# Minibinder variants against a carboxymuconolactone decarboxylase-like protein

The target is a carboxymuconolactone decarboxylase-like domain-containing protein from Actinomycetes; the sequence used may be just one domain of it.

Target sequence: MAAGDHGLGGRLPLVDPAALTPAQQPFYDAAMEEQYPWSQRAGFQFVTEDRRLIGPYNAFLRRPEVSEKFQEFAKAASRHSSLSPQLCEVVILAVGSAWGSDYEVYAHRILAQVAGVTADDAAAMAAGRSPGKLGREAELVFALVRQLTVEHHVDRTLYDEARSVFGEQGLVDIAALTGVYLTVSSVLNLFAVPAPE

Starting binder, 86 residues: SYTEEDFDEFQEFLEELVELYLAGRYDDALELIEENGYSFDELKEAAFEAKRWVADNYDEGSGEFNYFELLFYQLFALISYLEANQ

Folding the sequences together gives this model.
């Protein structure tokens, strides 16, 4: 358990940038060019001091060919989303709390607060509880994603209300983003990736 | 019908709003919103239009895309703050 941790990679040793394979190098370079500056502005940790990727990106390096395509899907889902930044973070925290994905919850509690979610609501969602001050749309999104991820089905009453608020396109946007973060949660949980402290 | 000129004008406004927000100058930000004739709902809609323009005109994950994405996060944070304190 703790004795098997590899810095912030959990079960998975962090990749030394000097030892990247030719297949890994473009994925690492893109992450450092694109995601690292984002993390610095938002205020969450993305790399170690010696520039080793942490979180899900350490795992993604092990199969860059597939991870690149996953990133293309995640980018498309984000690009075309009708969800406000606050609602996106509600989706992500609902997934992360349902799965207990420590790094995901860590990063997105910070990003939620950047988007204007209160510290109390971010903490509530991280603990699997509905946000109290974000309004009805956020409550619906949280409930919908929790049913999807915990119950694996959605009650008709909840579906009907969510459909009336978000429309068919919005429901697909919610489902697509849910799927992105289920994939992220899967690698985080498989490798027991911790949150930075 | 949404043009690069429309985006350039919104970008200047967006950057000024976020600067005020980050400085804690909330009353000044509200005044700027009102001087430009926006309700909060209208401002959210304008932000979504600008987001779509960014998505159509910058590669996702690029430095430009990520710059604007964070500004949109901060704009929605400002709007949420102002709505809660009216």

The site on the target is mostly helical. It includes nonpolar W38, P85, L111, V114 and A115, basic R41, K75 and R79, acidic E34 and E89, polar Q86, and a loop from S81 to S84. The binder faces it with helices 3 and 4 and the loop between them.

Nothing here is measured: every structure and every effect is a computed prediction. Each mutant is made from the incumbent, the best design so far, and compared with it. Substitutions are always in the binder.

## 1. N66→R and Y73→T

In helix 4, N66 hydrogen-bonds to the backbone of target E34. Binder Y73 lies among target W38, P85, L111, V114 and A115 and hydrogen-bonds to E89. The mutant is far less likely to bind, by the model, and cannot be placed reliably. Threonine is probably too short to replace the ring, though either substitution could be responsible.

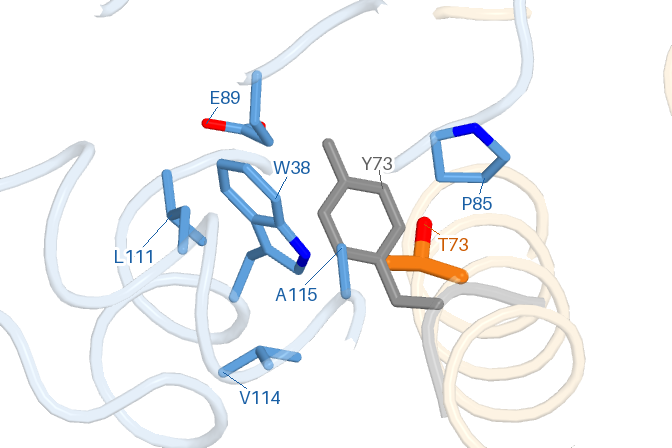
Y73→T, with the old side chain gray, the new one orange, and target W38, P85, E89, L111, V114 and A115 blue. These views use one predicted model apiece and draw its polar contacts as dashes; the text counts only contacts that most of the models share.

## 2. F48→I and Y73→I

F48, in helix 3, rests against target S82, L83 and S84, while binder Y73 occupies the nonpolar patch beside target E89. The calculation strongly disfavors the pair and finds no dependable binding mode. Isoleucine is hydrophobic but lacks a flat ring and a hydroxyl, so hydrophobicity alone seems insufficient at one or both positions.

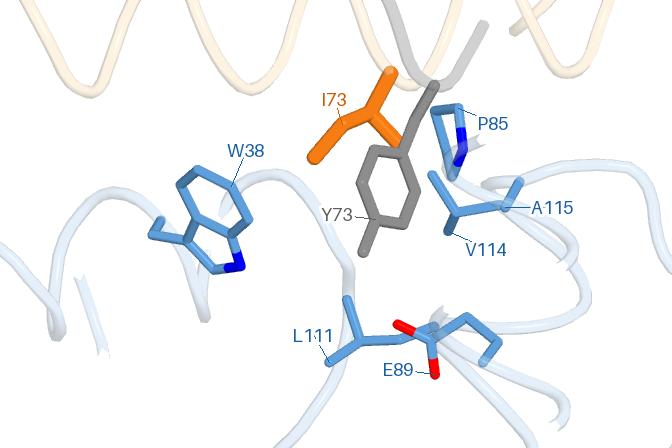
Y73→I among target W38, P85, E89, L111, V114 and A115.

## 3. F48→Y and Y73→R

This mutant adds a hydroxyl to F48, beside the target's loop, and replaces Y73, the partner of target E89, with a cation. Predicted affinity is far lower, and the binder's placement is uncertain. Arginine could in principle pair with E89, but its charge may suit the nonpolar surroundings poorly. The share of F48→Y is unknown.

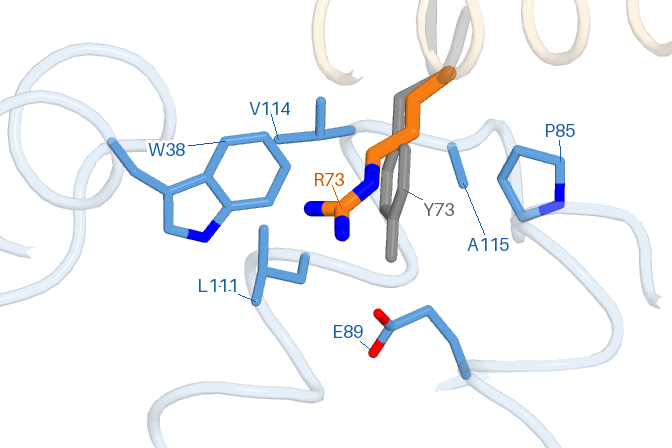
Y73→R, laid onto the earlier design's pose, with target W38, P85, E89, L111, V114 and A115.

## 4. E60→Q

E60, in the binder's loop, touches target K75 and forms a salt bridge with target R79. Predicted affinity is about the same, so the starting design remains the incumbent. Q60 gives up R79 but stays against K75 and hydrogen-bonds to its backbone. Either the new bond compensates or the salt bridge contributes little.

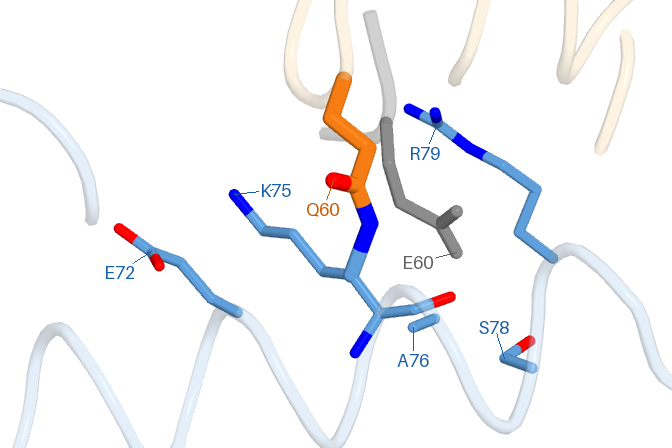
E60→Q near target K75, S78 and R79.

## 5. L70→Q and F76→Y

In helix 4, L70 contacts target W38 and R41, and F76 contacts target S84 and P85. The modelled interface is about as good as before, and the mutant is not kept. Both new residues retain those neighbors, and Q70 hydrogen-bonds to R41. Binder K51 and F72 gain contacts with target S78 and P85, while binder N66 and E69 lose theirs with target E34 and W38. The substitutions may each be neutral, or they may cancel.

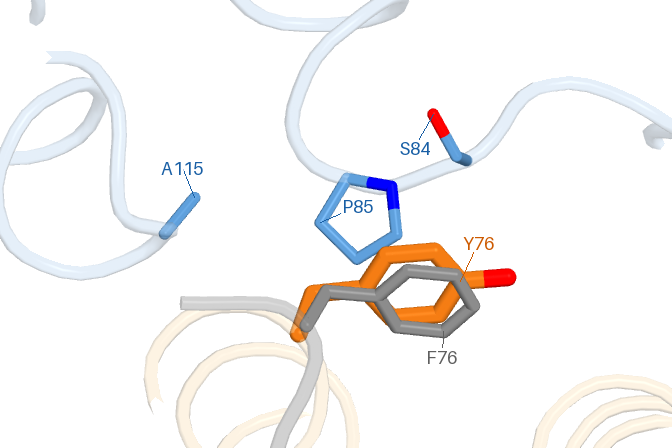
F76→Y beside target S84, P85 and A115.

## 6. F76→Y

F76, against target S84 and P85, now gains its hydroxyl with L70 left in place. This mutant is predicted to bind far more tightly and becomes the incumbent. Y76 keeps both contacts and also reaches target Q86, while binder F72 settles against target P85. Tyrosine plausibly suits this spot by offering a ring to the proline and a polar tip to its neighbors. The comparison implies that L70→Q erases the benefit in mutant 5, despite its hydrogen bond.

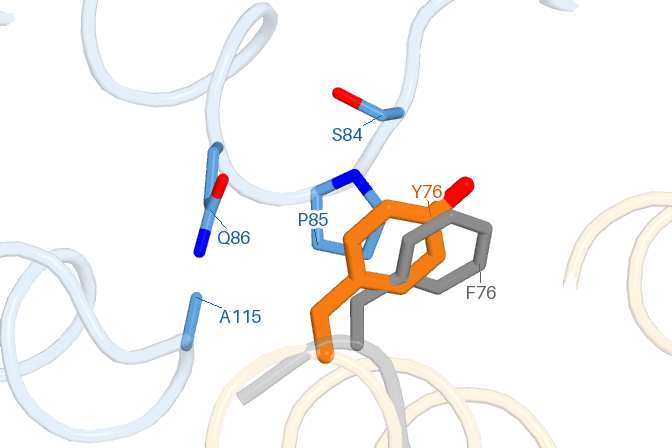
F76→Y beside target S84, P85, Q86 and A115.

## 7. E60→F and S80→Q

In the incumbent, E60 lies against target K75 and R79, and S80, in helix 4, hydrogen-bonds to target Q86. The modelled interface deteriorates sharply. F60 contacts target K75 and S78, Q80 only grazes target Q86, G116, K133 and L134, and binder F72 leaves P85. A nonpolar ring among basic residues may be costly, as may extra length at position 80; the two cannot be separated.

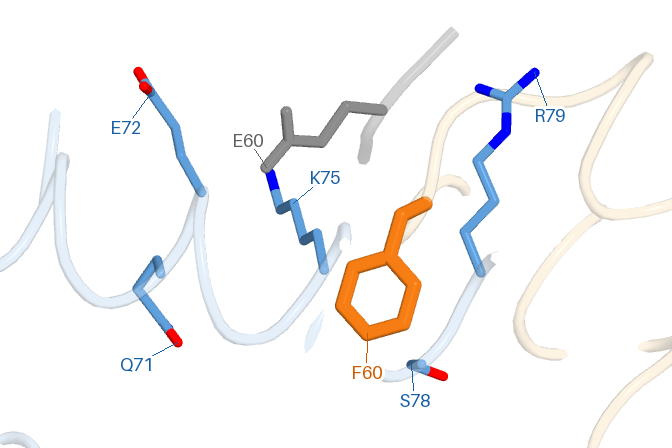
E60→F with target Q71, E72, K75, S78 and R79.

## 8. N66→W and Y73→L

N66 now touches target W38, and Y73 still spans the nonpolar patch to target E89. By the model, binding is much less likely, and no trustworthy complex emerges. Leucine cannot supply the hydrogen bond to E89, and a bulky tryptophan may crowd W38. Either could account for the loss.

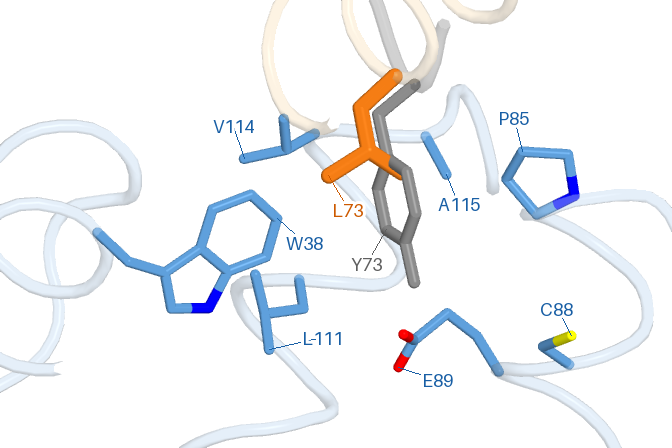
Y73→L among target W38, P85, C88, E89, L111, V114 and A115.

## 9. A55→S and L70→V

A55, in helix 3, sits against target R79, and L70 against target R41. The mutant is heavily disfavored by the calculation, which leaves its orientation unresolved. Valine has less reach than leucine, and both new residues are poorer helix formers than those they replace, so packing or helix stability may suffer.

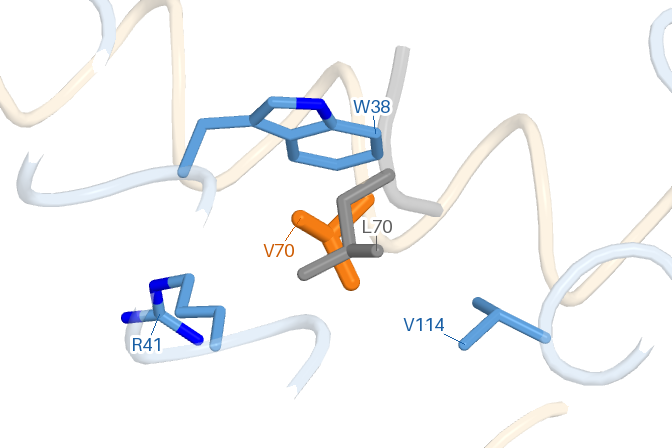
L70→V near target W38, R41 and V114.

## 10. F65→Q and E69→A

Both helix 4 residues are peripheral: F65 brushes target R79, and E69 brushes target W38 and S78. Predicted affinity is essentially unchanged, and the incumbent stays. Q65 remains at the margin of R79, A69 rests on W38, and binder K51 gains a hydrogen bond to the backbone of target S81. Neither original side chain appears essential.

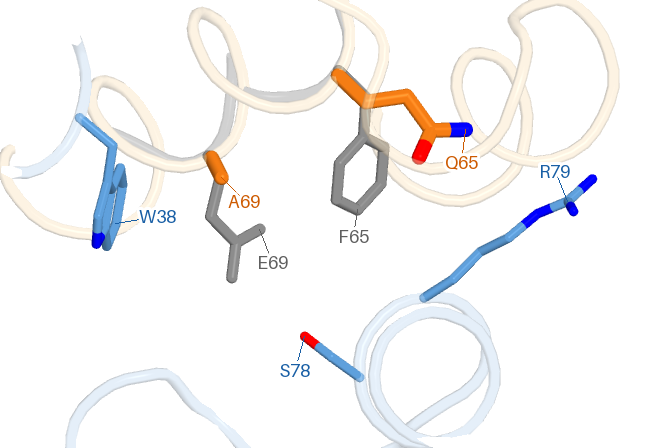
E69→A and F65→Q with target W38, S78 and R79.

## 11. F48→D and Y73→W

F48 covers target S82 to S84, and Y73 holds the nonpolar patch and target E89. The mutant is predicted to bind much more weakly, with a geometry too uncertain to read. Tryptophan, though aromatic, may be the wrong shape and lacks tyrosine's hydroxyl. Aspartate also replaces a packing surface with a charge, so the cause may be shared.

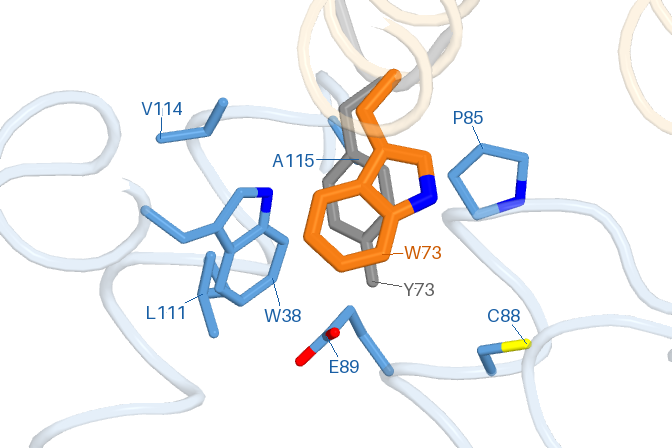
Y73→W, laid onto the earlier design's pose, with target W38, P85, C88, E89, L111, V114 and A115.

## 12. V54→I and L70→Y

V54, in helix 3, has no consistent contact with the target, while L70 touches target R41. The modelled interface improves, and both substitutions pass into the incumbent. Y70 stays against R41, and I54 still has no lasting partner on the target. Binder K51 gains contact with target R79, while binder A77 loses its packing against target A115. A ring may offer the arginine a broader face, and isoleucine may adjust the binder's own packing, but neither is tested alone.

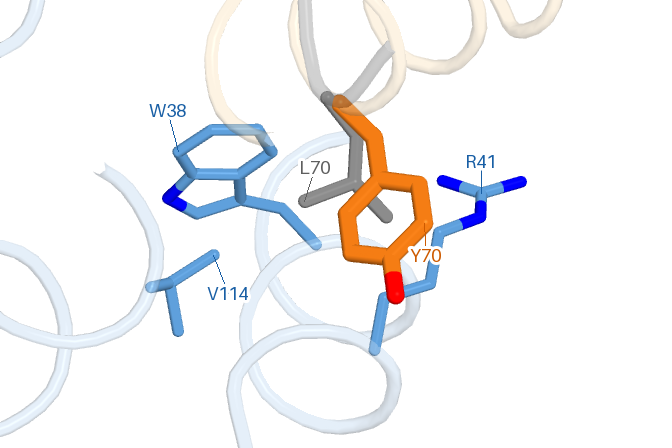
L70→Y near target W38, R41 and V114.

## 13. E60→R and F72→R

E60 contacts target K75, and F72, in helix 4, contacts target P85. Predicted affinity is higher, making this double mutant the incumbent. R60 only skims target R79, R72 keeps the contact with P85, and binder K51 hydrogen-bonds to the backbone of target S81. Binder F48 loses target L83 and S84, and binder Y58 loses a backbone hydrogen bond to R79. These contacts do not clearly explain the gain, though an acid at position 60 again seems unnecessary.

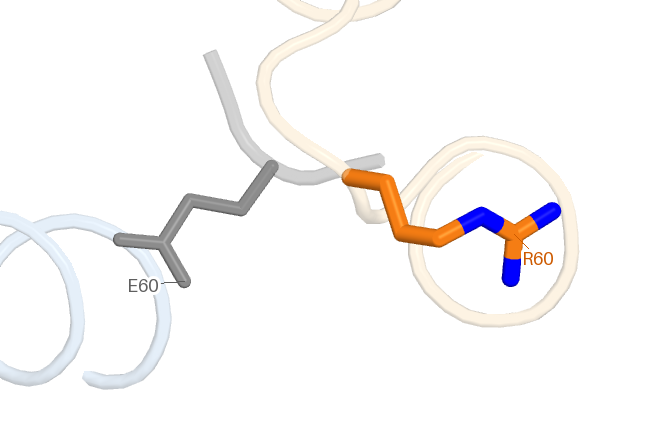
E60→R, with the old binder laid onto the new pose and no target residue near enough to draw.

## 14. Y76→G

Y76 lies across target S84, P85 and Q86, and glycine removes its whole side chain. The model makes binding far less likely and gives no credible arrangement of the two chains. This single substitution suggests that the ring is a major support of the interface, although glycine may also loosen helix 4.

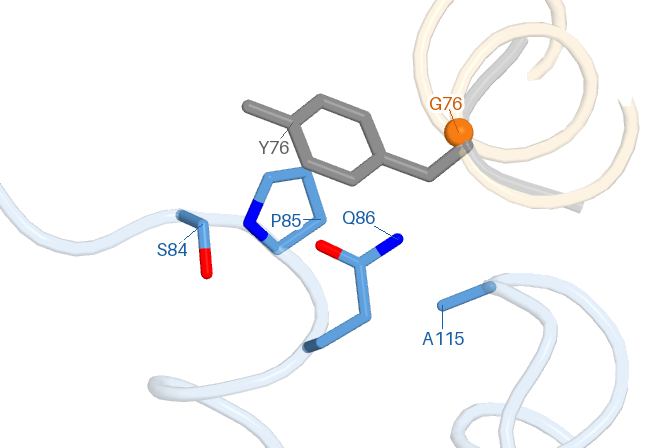
Y76→G beside target S84, P85, Q86 and A115.

## 15. Y73→S

Y73, which contacts target W38, P85, E89, L111, V114 and A115, is now changed on its own. The mutant is predicted to bind more weakly. S73 retains only V114 and A115. Binder E69 leaves W38, and the backbone hydrogen bond between binder A77 and target A115 disappears. New contacts from binder S62 to target E34 and R79, and from binder Q74 to V114, apparently cannot replace the ring and its bond to E89.

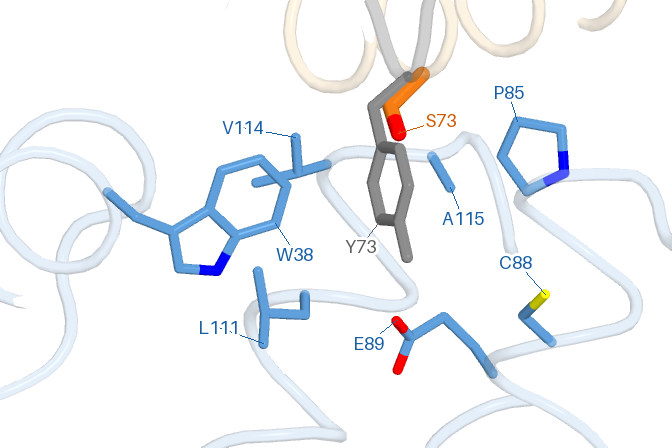
Y73→S among target W38, P85, C88, E89, L111, V114 and A115.

## 16. Y73→A

Here a methyl group replaces the tyrosine side chain between the nonpolar patch and target E89. The calculation disfavors the change. A73 reaches only target A115, and binder E69 and A77 lose the same interactions as in mutant 15. Serine and alanine fare alike, which suggests that a small residue, polar or not, leaves the patch underfilled.

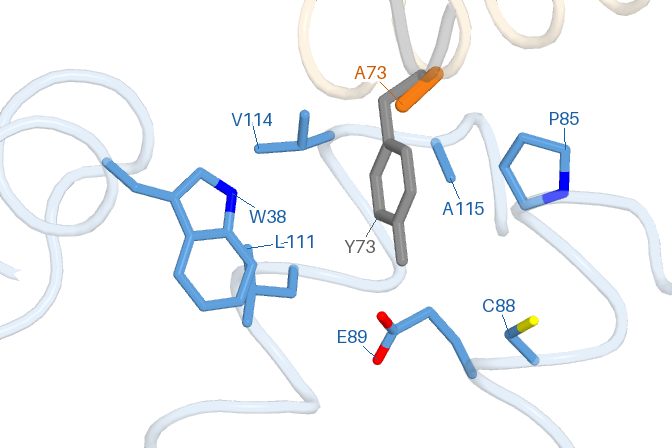
Y73→A among target W38, P85, C88, E89, L111, V114 and A115.

## 17. Y73→E

Glutamate puts a carboxylate where Y73 meets the nonpolar patch and target E89. Predicted affinity is much lower. E73 touches only target P85 and A115. Binder E69 and Y70 both lose target W38, and binder A77 loses its backbone bond, although binder S62 gains target E34 and R79. The penalty exceeds that of the small residues, probably because a negative charge sits among nonpolar groups and near another acid.

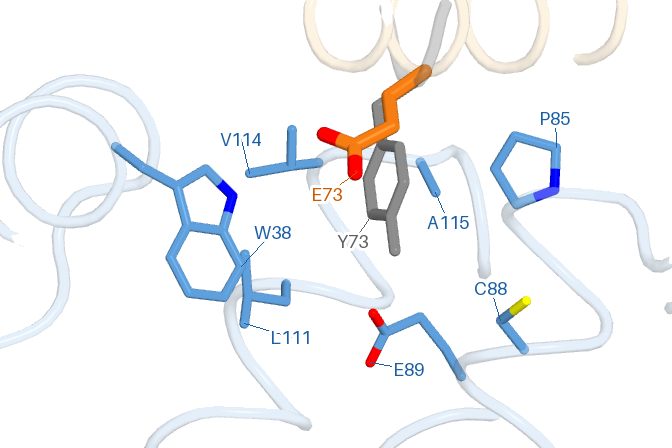
Y73→E among target W38, P85, C88, E89, L111, V114 and A115.

## 18. A77→G and S80→A

In helix 4, A77 shares a backbone hydrogen bond with target A115, and S80 hydrogen-bonds to target Q86. The calculation shows no clear preference, so the incumbent stands. Both bonds are lost: G77 has only slight contact with target V114 to G116, and A80 rests on G116. Binder Q74 and Y76 gain target V114 and A115, respectively, while binder Y70 loses V114. The new packing may offset the missing bonds.

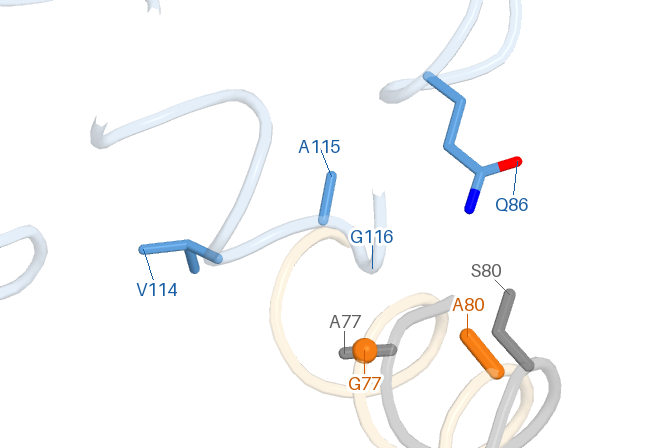
A77→G and S80→A with target Q86, V114, A115 and G116.

## The final design and what the target wants

The best design overall is mutant 13, which carries V54→I, E60→R, L70→Y, F72→R and F76→Y. It is predicted to bind far more tightly than the start, and its interface is modelled with confidence.

Final sequence: SYTEEDFDEFQEFLEELVELYLAGRYDDALELIEENGYSFDELKEAAFEAKRWIADNYDRGSGEFNYFEYLRYQLYALISYLEANQ

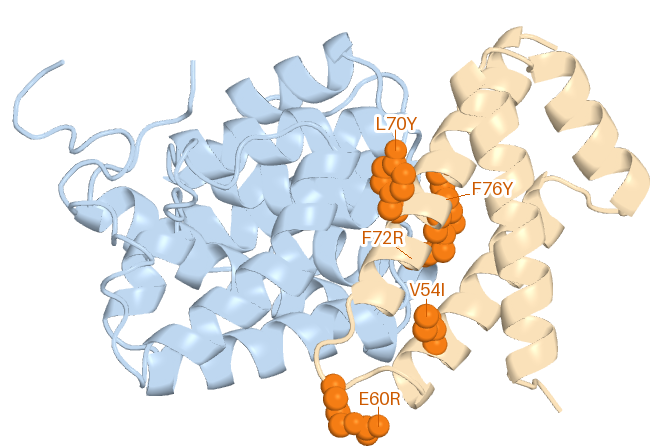
The whole final complex, with the target pale blue, the binder pale orange, and side chains that differ from the start as orange spheres.

The predictions favor an interface carried by tyrosines on binder helix 4. Y73 covers target W38, P85, L111, V114 and A115 while hydrogen-bonding to E89, and every mutant that replaces it is disfavored. Y76 covers target S84, P85 and Q86, and its advantage over phenylalanine is the only gain traced to a single substitution. Position 70 appears to prefer a large, mostly nonpolar side chain against target W38, R41 and V114, although tyrosine there is tested only with V54→I. Likewise, the arginines at 60 and 72 are favored as a pair, with their separate effects unknown.

The calculation tolerates glutamine at binder position 60, Q65 with A69, and G77 with A80, so some salt bridges and hydrogen bonds look dispensable. It argues against small or, especially, acidic residues at 73, glycine at 76 and glutamine at 70, and against the pairs A55→S with L70→V and E60→F with S80→Q. The needs of binder positions 48 and 66 remain open, because they change only together with Y73.